The target was a phosphoesterase from Gammaproteobacteria: MKIGLLADTHMPGSIRELWPQVYDAFSGVDHILHAGDLHTLEVVDELGKLAPTIVSRGNGDAGIIDERIEDTWIMEWEGIRLAMIHHFPTPGKKPAEIIEAKIDRLFDRDRPDVIVYGHTHDESIHLHRDVLLVNPGSPTLPKNQSTRRGTIGLLDIEAGHVTASLFQITEGGIADHPVYTPVVRQPAG

The starting binder was a nanobody (VHH): EVQLVESGGRLVRTGGSLRLSCAASGFTFSDYRMGWFRQAPGKEREVVAAIFIDGGLIWHADFVKGRFTISRDNAKNTVYLQMNSLKPEDTAVYYCAALPAGGSTKDAEYWGQGTQVTVSS

Structure prediction before any mutation:
Amino acid sequence: MKIGLLADTHMPGSIRELWPQVYDAFSGVDHILHAGDLHTLEVVDELGKLAPTIVSRGNGDAGIIDERIEDTWIMEWEGIRLAMIHHFPTPGKKPAEIIEAKIDRLFDRDRPDVIVYGHTHDESIHLHRDVLLVNPGSPTLPKNQSTRRGTIGLLDIEAGHVTASLFQITEGGIADHPVYTPVVRQPAG
Amino acid sequence: EVQLVESGGRLVRTGGSLRLSCAASGFTFSDYRMGWFRQAPGKEREVVAAIFIDGGLIWHADFVKGRFTISRDNAKNTVYLQMNSLKPEDTAVYYCAALPAGGSTKDAEYWGQGTQVTVSS
Repeated sequence: MKIGLLADTHMPGSIRELWPQVYDAFSGVDHILHAGDLHTLEVVDELGKLAPTIVSRGNGDAGIIDERIEDTWIMEWEGIRLAMIHHFPTPGKKPAEIIEAKIDRLFDRDRPDVIVYGHTHDESIHLHRDVLLVNPGSPTLPKNQSTRRGTIGLLDIEAGHVTASLFQITEGGIADHPVYTPVVRQPAG
Repeated sequence: EVQLVESGGRLVRTGGSLRLSCAASGFTFSDYRMGWFRQAPGKEREVVAAIFIDGGLIWHADFVKGRFTISRDNAKNTVYLQMNSLKPEDTAVYYCAALPAGGSTKDAEYWGQGTQVTVSS
């Protein structure tokens, strides 16, 4: 199973349309997860032409009522429990105990295997104990203001393994992220 | 011929419970998202709840969260709405609809004729 990940598109204020490279990269995925800050539903409609798309409500999405948008999504695909939420404390910036406490507060006894989040526009992949934490960053307003056009993510679920990858958007297509290599979460032992 | 037939609407007291059913025929039920909508007199039709094709992704409008539960049974081609803690404000005609997998409620392809729910003081 392949899952396209993006967040913080802020459209149309950021750019009027997503880069064509994003649509190419998400061609053939089974689902698309948008971790919030849409500003309009048009981006969800366009992504929905490729695959079923759901969104966690961001700060800029207040007042949007749509069945594809919820504060927190919890799902189970191929035995992997995934959660998506817009706000989540940044791993590596916060102590492991704070991250663990937040997971417990948000999910209680339904601990996820993967958490997808956004808000910071600062892409990252962290394996926190047994939980894969993925922020795909923004494909339109990256916090890292280099010459790149932003980032997207991908989850690949196969045989109980989850691989998270980040990609930089370039003029010629998508490219490997310059810092984050793919991270694999293995089945619990 | 495509048919969506709602049933179970009736008069109930405030605080009561009711279960709506929608039986579908004439299309591949398991390929569609299903939704419940309502329309009160003088108001626009509004989405109440939706359920995706796999039944794992469920959405409820804020005004019914914790009170209403959507579910589906693909073997019976039926979608349900369990309605608890009913309020007079829930009084409406309730409609079942079939939605494309990737679209929004604006893209509903098939509609039922509706079932009346009336909640009295």

The site combined a hydrophobic patch on the target's strands (I54, W73, M75, W77) with a mostly acidic loop, D66 to E70. The binder's CDR2 covered the patch and reached the loop, where its R33 and K65 formed salt bridges with target E67 and E70, respectively. Numbering runs sequentially along each chain, not by an antibody scheme.

All structures and binding effects here were computed, not measured. Each variant was built on and compared with the best design so far, called the reference.

## Variant 1: W59H and S104K

Binder W59, in CDR2, lay against target D66 and E67 and hydrogen-bonded to the backbone of D66 and I69. S104, in CDR3, only grazed that loop. Together, the edits were predicted to impair binding. No reliable pose emerged, and neither edit could be blamed alone.

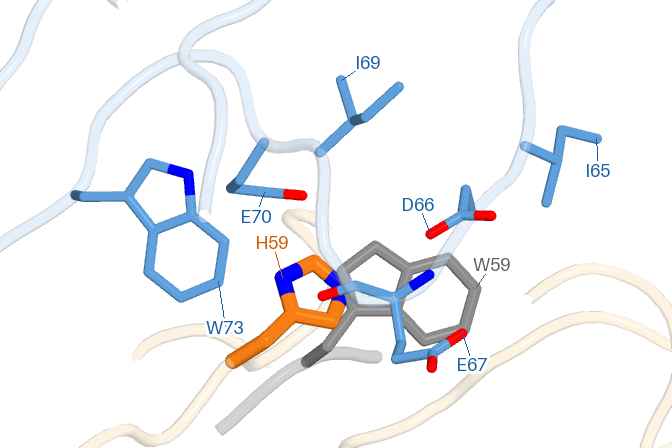
W59H is shown near target D66, E67 and I69, with the old side chain gray, the new one orange and target residues blue. Dashes in these pictures mark polar contacts in a single prediction; a bond that most other predictions lack is treated as absent in the text.

## Variant 2: L57I and P100G

In CDR2, L57 rested on all four residues of the target's hydrophobic patch, whereas P100 in CDR3 had no lasting contact. This pair was expected to reduce affinity. The pose was uncertain, but altered branching or a looser CDR3 could have contributed.

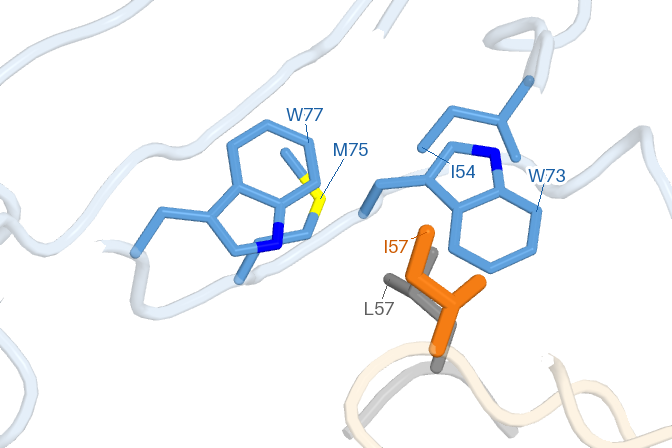
L57I is shown beside target I54, W73, M75 and W77.

## Variant 3: F52M and S104W

F52, in CDR2, touched target I54, while binder S104 skimmed the acidic loop. The prediction was impaired binding. Without a dependable pose, the loss of one aromatic ring could not be separated from the addition of another.

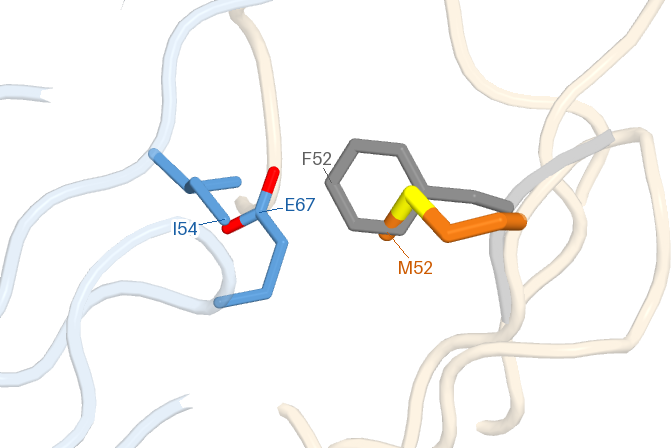
F52M is overlaid on the reference pose near target I54 and E67.

## Variant 4: L57Y and S104T

These edits put a phenol where L57 met the target's patch and added a methyl group where S104 brushed its loop. Affinity was expected to fall. Tyrosine may have suited the patch poorly, although the paired edits and unresolved pose left that open.

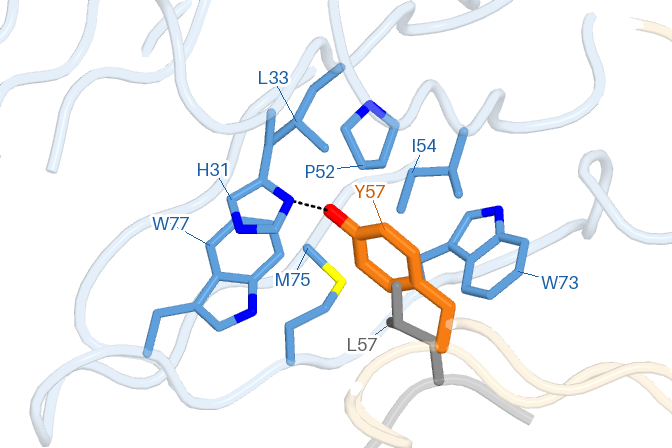
L57Y is shown among target H31, I54, W73, M75 and W77.

## Variant 5: D54L

Binder D54, in CDR2, made only marginal contact with target W77. Leucine here was predicted to impair binding. No trustworthy pose explained why, though leucine lacks aspartate's ability to accept side-chain hydrogen bonds.

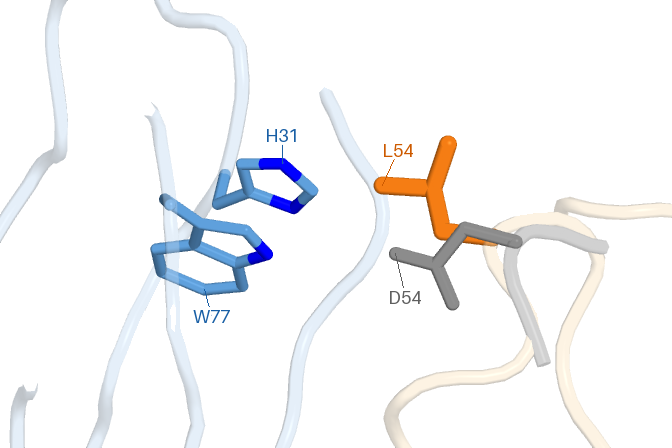
D54L is overlaid on the reference pose near target H31 and W77.

## Variant 6: R33A

R33, in CDR1, formed the salt bridge with target E67. Trimming it to alanine was expected to reduce affinity. The binder could not be placed confidently, plausibly because E67 had lost its positive partner.

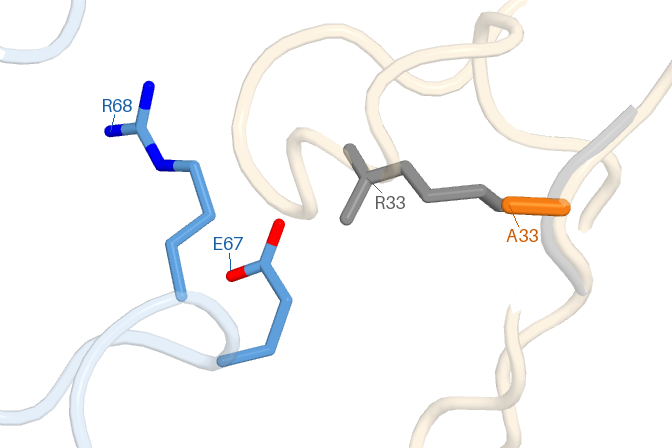
R33A is overlaid on the reference pose near target E67 and R68.

## Variant 7: G102S

G102, in CDR3, lay just within reach of target G48 and R68. Adding a small polar side chain was predicted to impair binding. The pose was unreliable, but the loop may have needed glycine's backbone freedom.

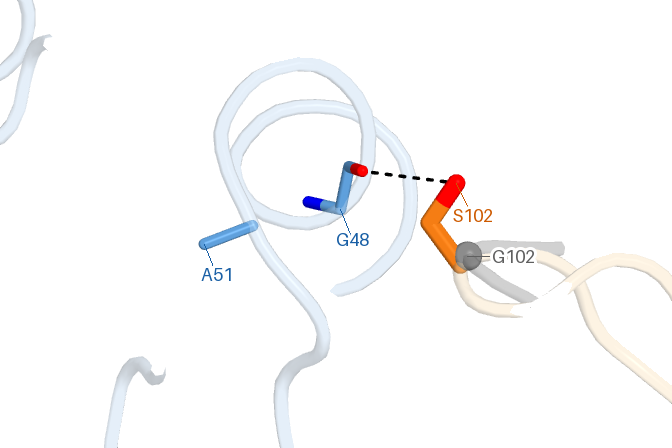
G102S is shown beside target G48 and A51.

## Variant 8: F52W

This edit enlarged the binder ring that touched target I54. It was predicted to improve binding, and the variant became the reference. W52 kept I54 and also reached target E67, R68 and W73, suggesting that the broader indole bridged the patch and the loop.

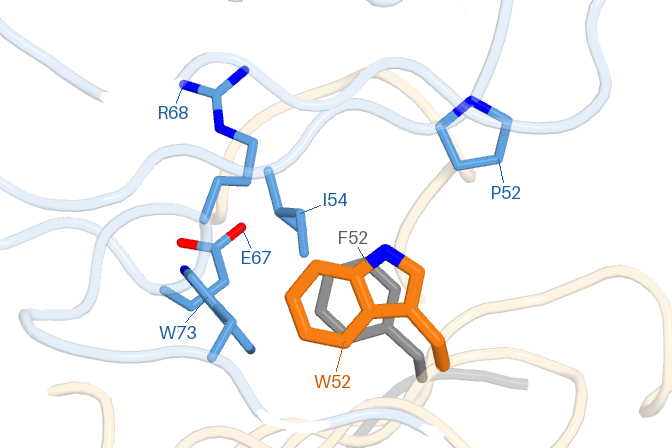
F52W is shown with target P52, I54, E67, R68 and W73.

## Variant 9: R33K

Binder R33 now both leaned on target E67 and paired with its charge. Lysine was expected to enhance affinity greatly, and it joined W52 in the reference.

K33 kept both interactions. In CDR3, S104 settled against target R68 and T105 gained a hydrogen bond to E67, although K106 approached the like charge of R68. Binder W59 lost its two hydrogen bonds to the target backbone. Lysine's smaller charged group may have let CDR3 sit closer while preserving the salt bridge.

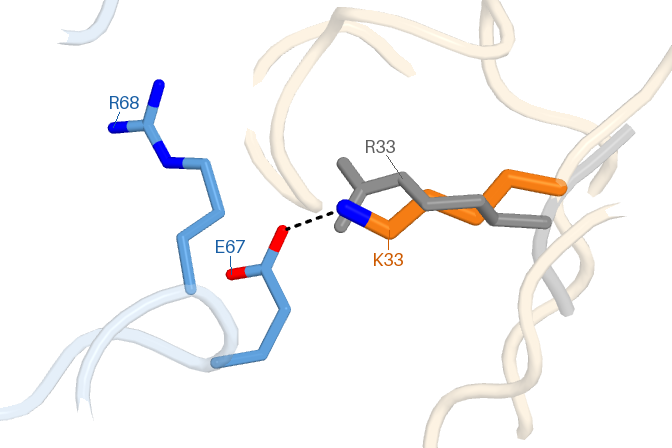
R33K is shown beside target E67 and R68.

## Variant 10: L57F

An aromatic ring replaced the binder leucine lying on target I54, W73, M75 and W77. Binding was predicted to be severely impaired. F57 touched the same residues, but binder K33 lost its packing against E67, and D54 lost a hydrogen bond it had been making to target W77. The ring's bulk probably displaced neighbouring contacts.

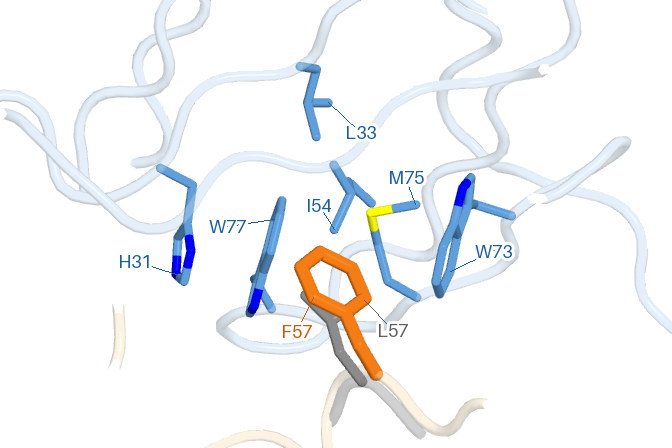
L57F is shown against target I54, W73, M75 and W77.

## Variant 11: G102L

In this reference, binder G102 lightly brushed target G48, A51 and P52. Leucine was expected to reduce affinity sharply. L102 rested on A51 and P52, and binder W59 regained its backbone bonds and reached target I65, but K33 no longer packed against E67. Accommodating a side chain may have shifted the binder.

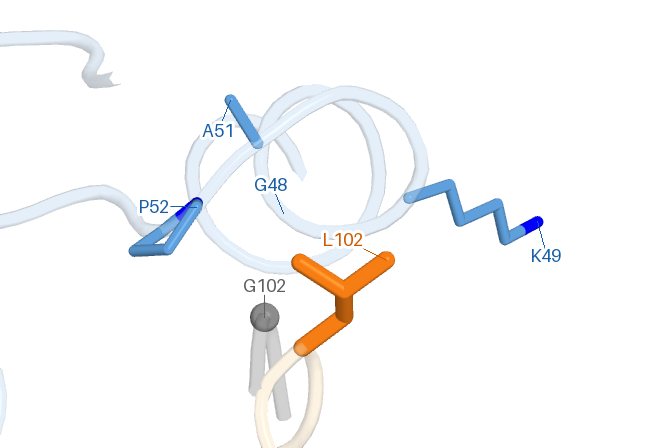
G102L is shown near target G48, K49, A51 and P52.

## Variant 12: G102K

The same lightly engaged glycine became a long, charged residue. This was predicted to impair binding. K102 contacted target L50, A51 and P52 and hydrogen-bonded to the L50 backbone. Binder W59 recovered its backbone bonds, while D54 lost its bond to target W77. The added contacts apparently did not repay the cost of replacing glycine.

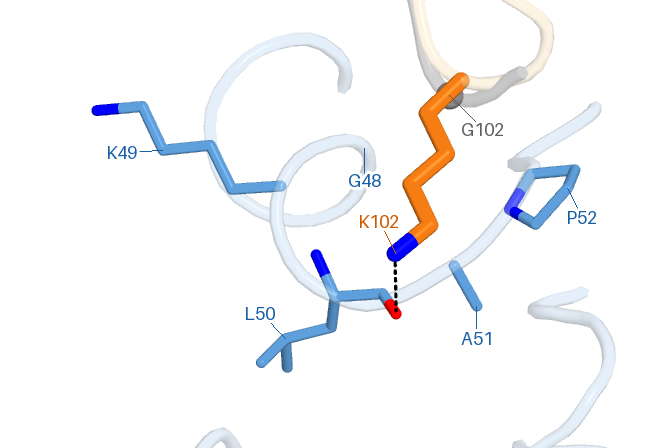
G102K is shown near target L50, A51 and P52.

## Variant 13: S104K

Binder S104 sat against target R68. With lysine there, a large reduction in affinity was expected. K104 retained R68 and formed a salt bridge with target D45, but the binder lost K33's packing and T105's hydrogen bond at E67, plus D54's bond to W77. The new ion pair seemingly came at the expense of more useful contacts.

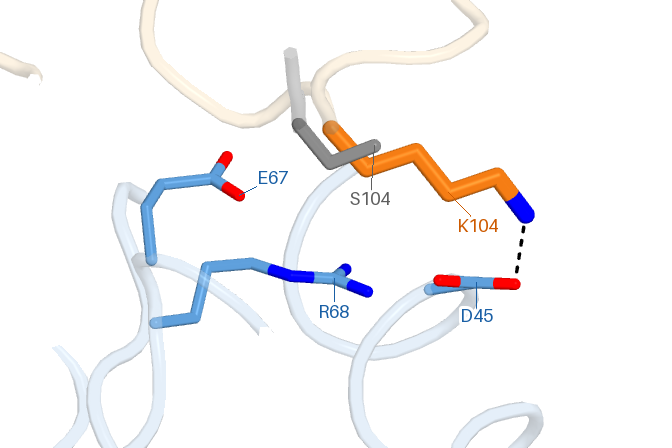
S104K is shown with target D45, E67 and R68.

## Variant 14: G56V and T105A

G56, in CDR2, scarcely reached target I74 and M75. T105, in CDR3, held target E67 through packing and through side-chain and backbone hydrogen bonds. The pair was predicted to improve binding, and both edits entered the reference.

V56 covered target M75 and W77, while A105 kept only the backbone bond. Extra hydrophobic burial was a plausible cause, but neither edit was tested alone.

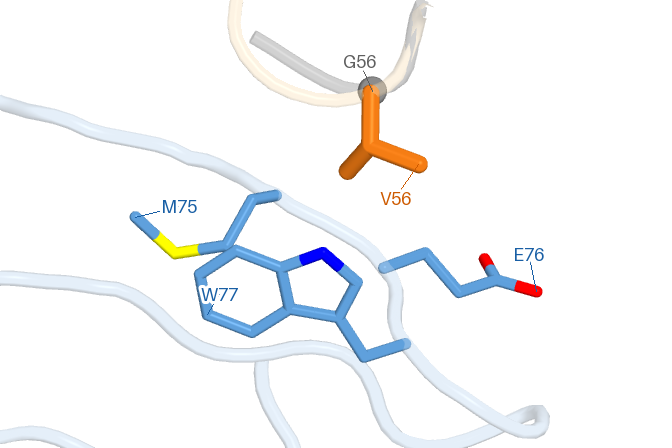
G56V is shown beside target M75, E76 and W77.

## Variant 15: W59N and A101V

Binder W59 lay across target D66, E67 and W73 and bonded to the I69 backbone. A101, in CDR3, hardly met target P52. These edits were expected to reduce affinity substantially.

N59 touched E67 and hydrogen-bonded to target E70, while V101 packed against P52 and binder W52 lost that contact. Removing the broad indole, crowding W52, or both could have been responsible.

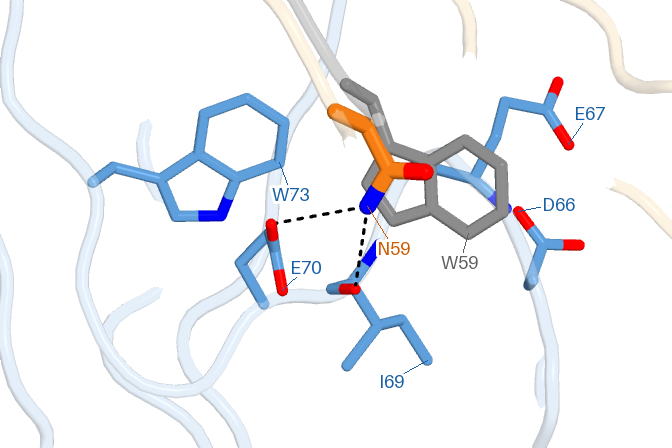
W59N is shown with target D66, E67, I69, E70 and W73.

## Variant 16: L57I and G102R

Binder L57 contacted target I54, M75 and W77, and G102 skirted target G48, A51 and P52. Impaired binding was predicted for the combination.

I57 exchanged M75 for W73, while R102 lay on G48, A51 and P52 and bonded to the backbone of target K49. Binder W52 and S104 lost their packing against P52 and R68, respectively. Either edit may have disturbed the fit.

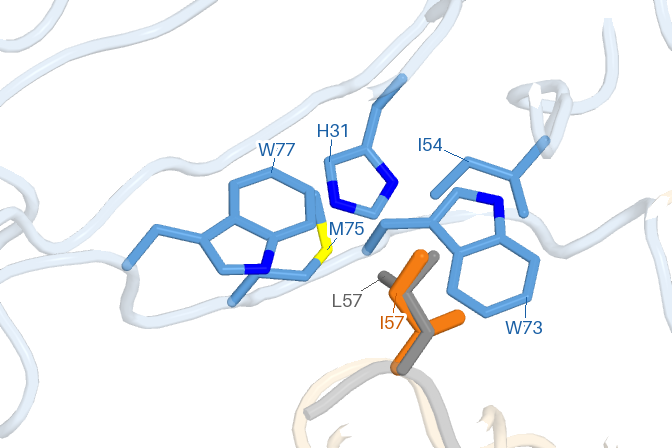
L57I is shown among target H31, I54, W73, M75 and W77.

## The overall picture

The best design was variant 14, carrying R33K, F52W, G56V and T105A: EVQLVESGGRLVRTGGSLRLSCAASGFTFSDYKMGWFRQAPGKEREVVAAIWIDGVLIWHADFVKGRFTISRDNAKNTVYLQMNSLKPEDTAVYYCAALPAGGSAKDAEYWGQGTQVTVSS

Its modelled interface was confident, and the edits together were predicted to improve binding greatly over the start.

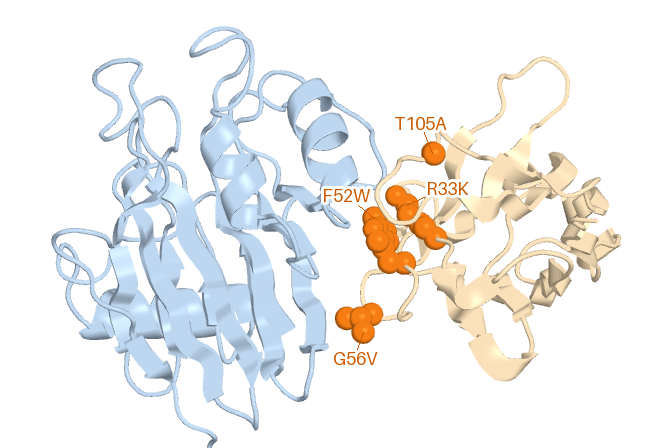
The final complex is shown with the target pale blue, the binder pale orange and side chains that differ from the start as orange spheres.

The predictions favored a binder that covered the hydrophobic patch while holding target E67. The clearest preferences were lysine at binder position 33, paired with E67, and tryptophan at 52, spanning patch and loop. Leucine suited 57, and aspartate at 54 offered a hydrogen bond to target W77. Binder W59, V56 and A105 were supported only by paired edits. The salt bridges from binder K65 to target E70 and from K106 to target D45 went untested.

The predictions disfavored removing the charge at 33, placing an aromatic ring at 57, replacing glycine at 102 and enlarging serine at 104. New contacts at the rim were a poor trade when they loosened the hold on target E67 or W77.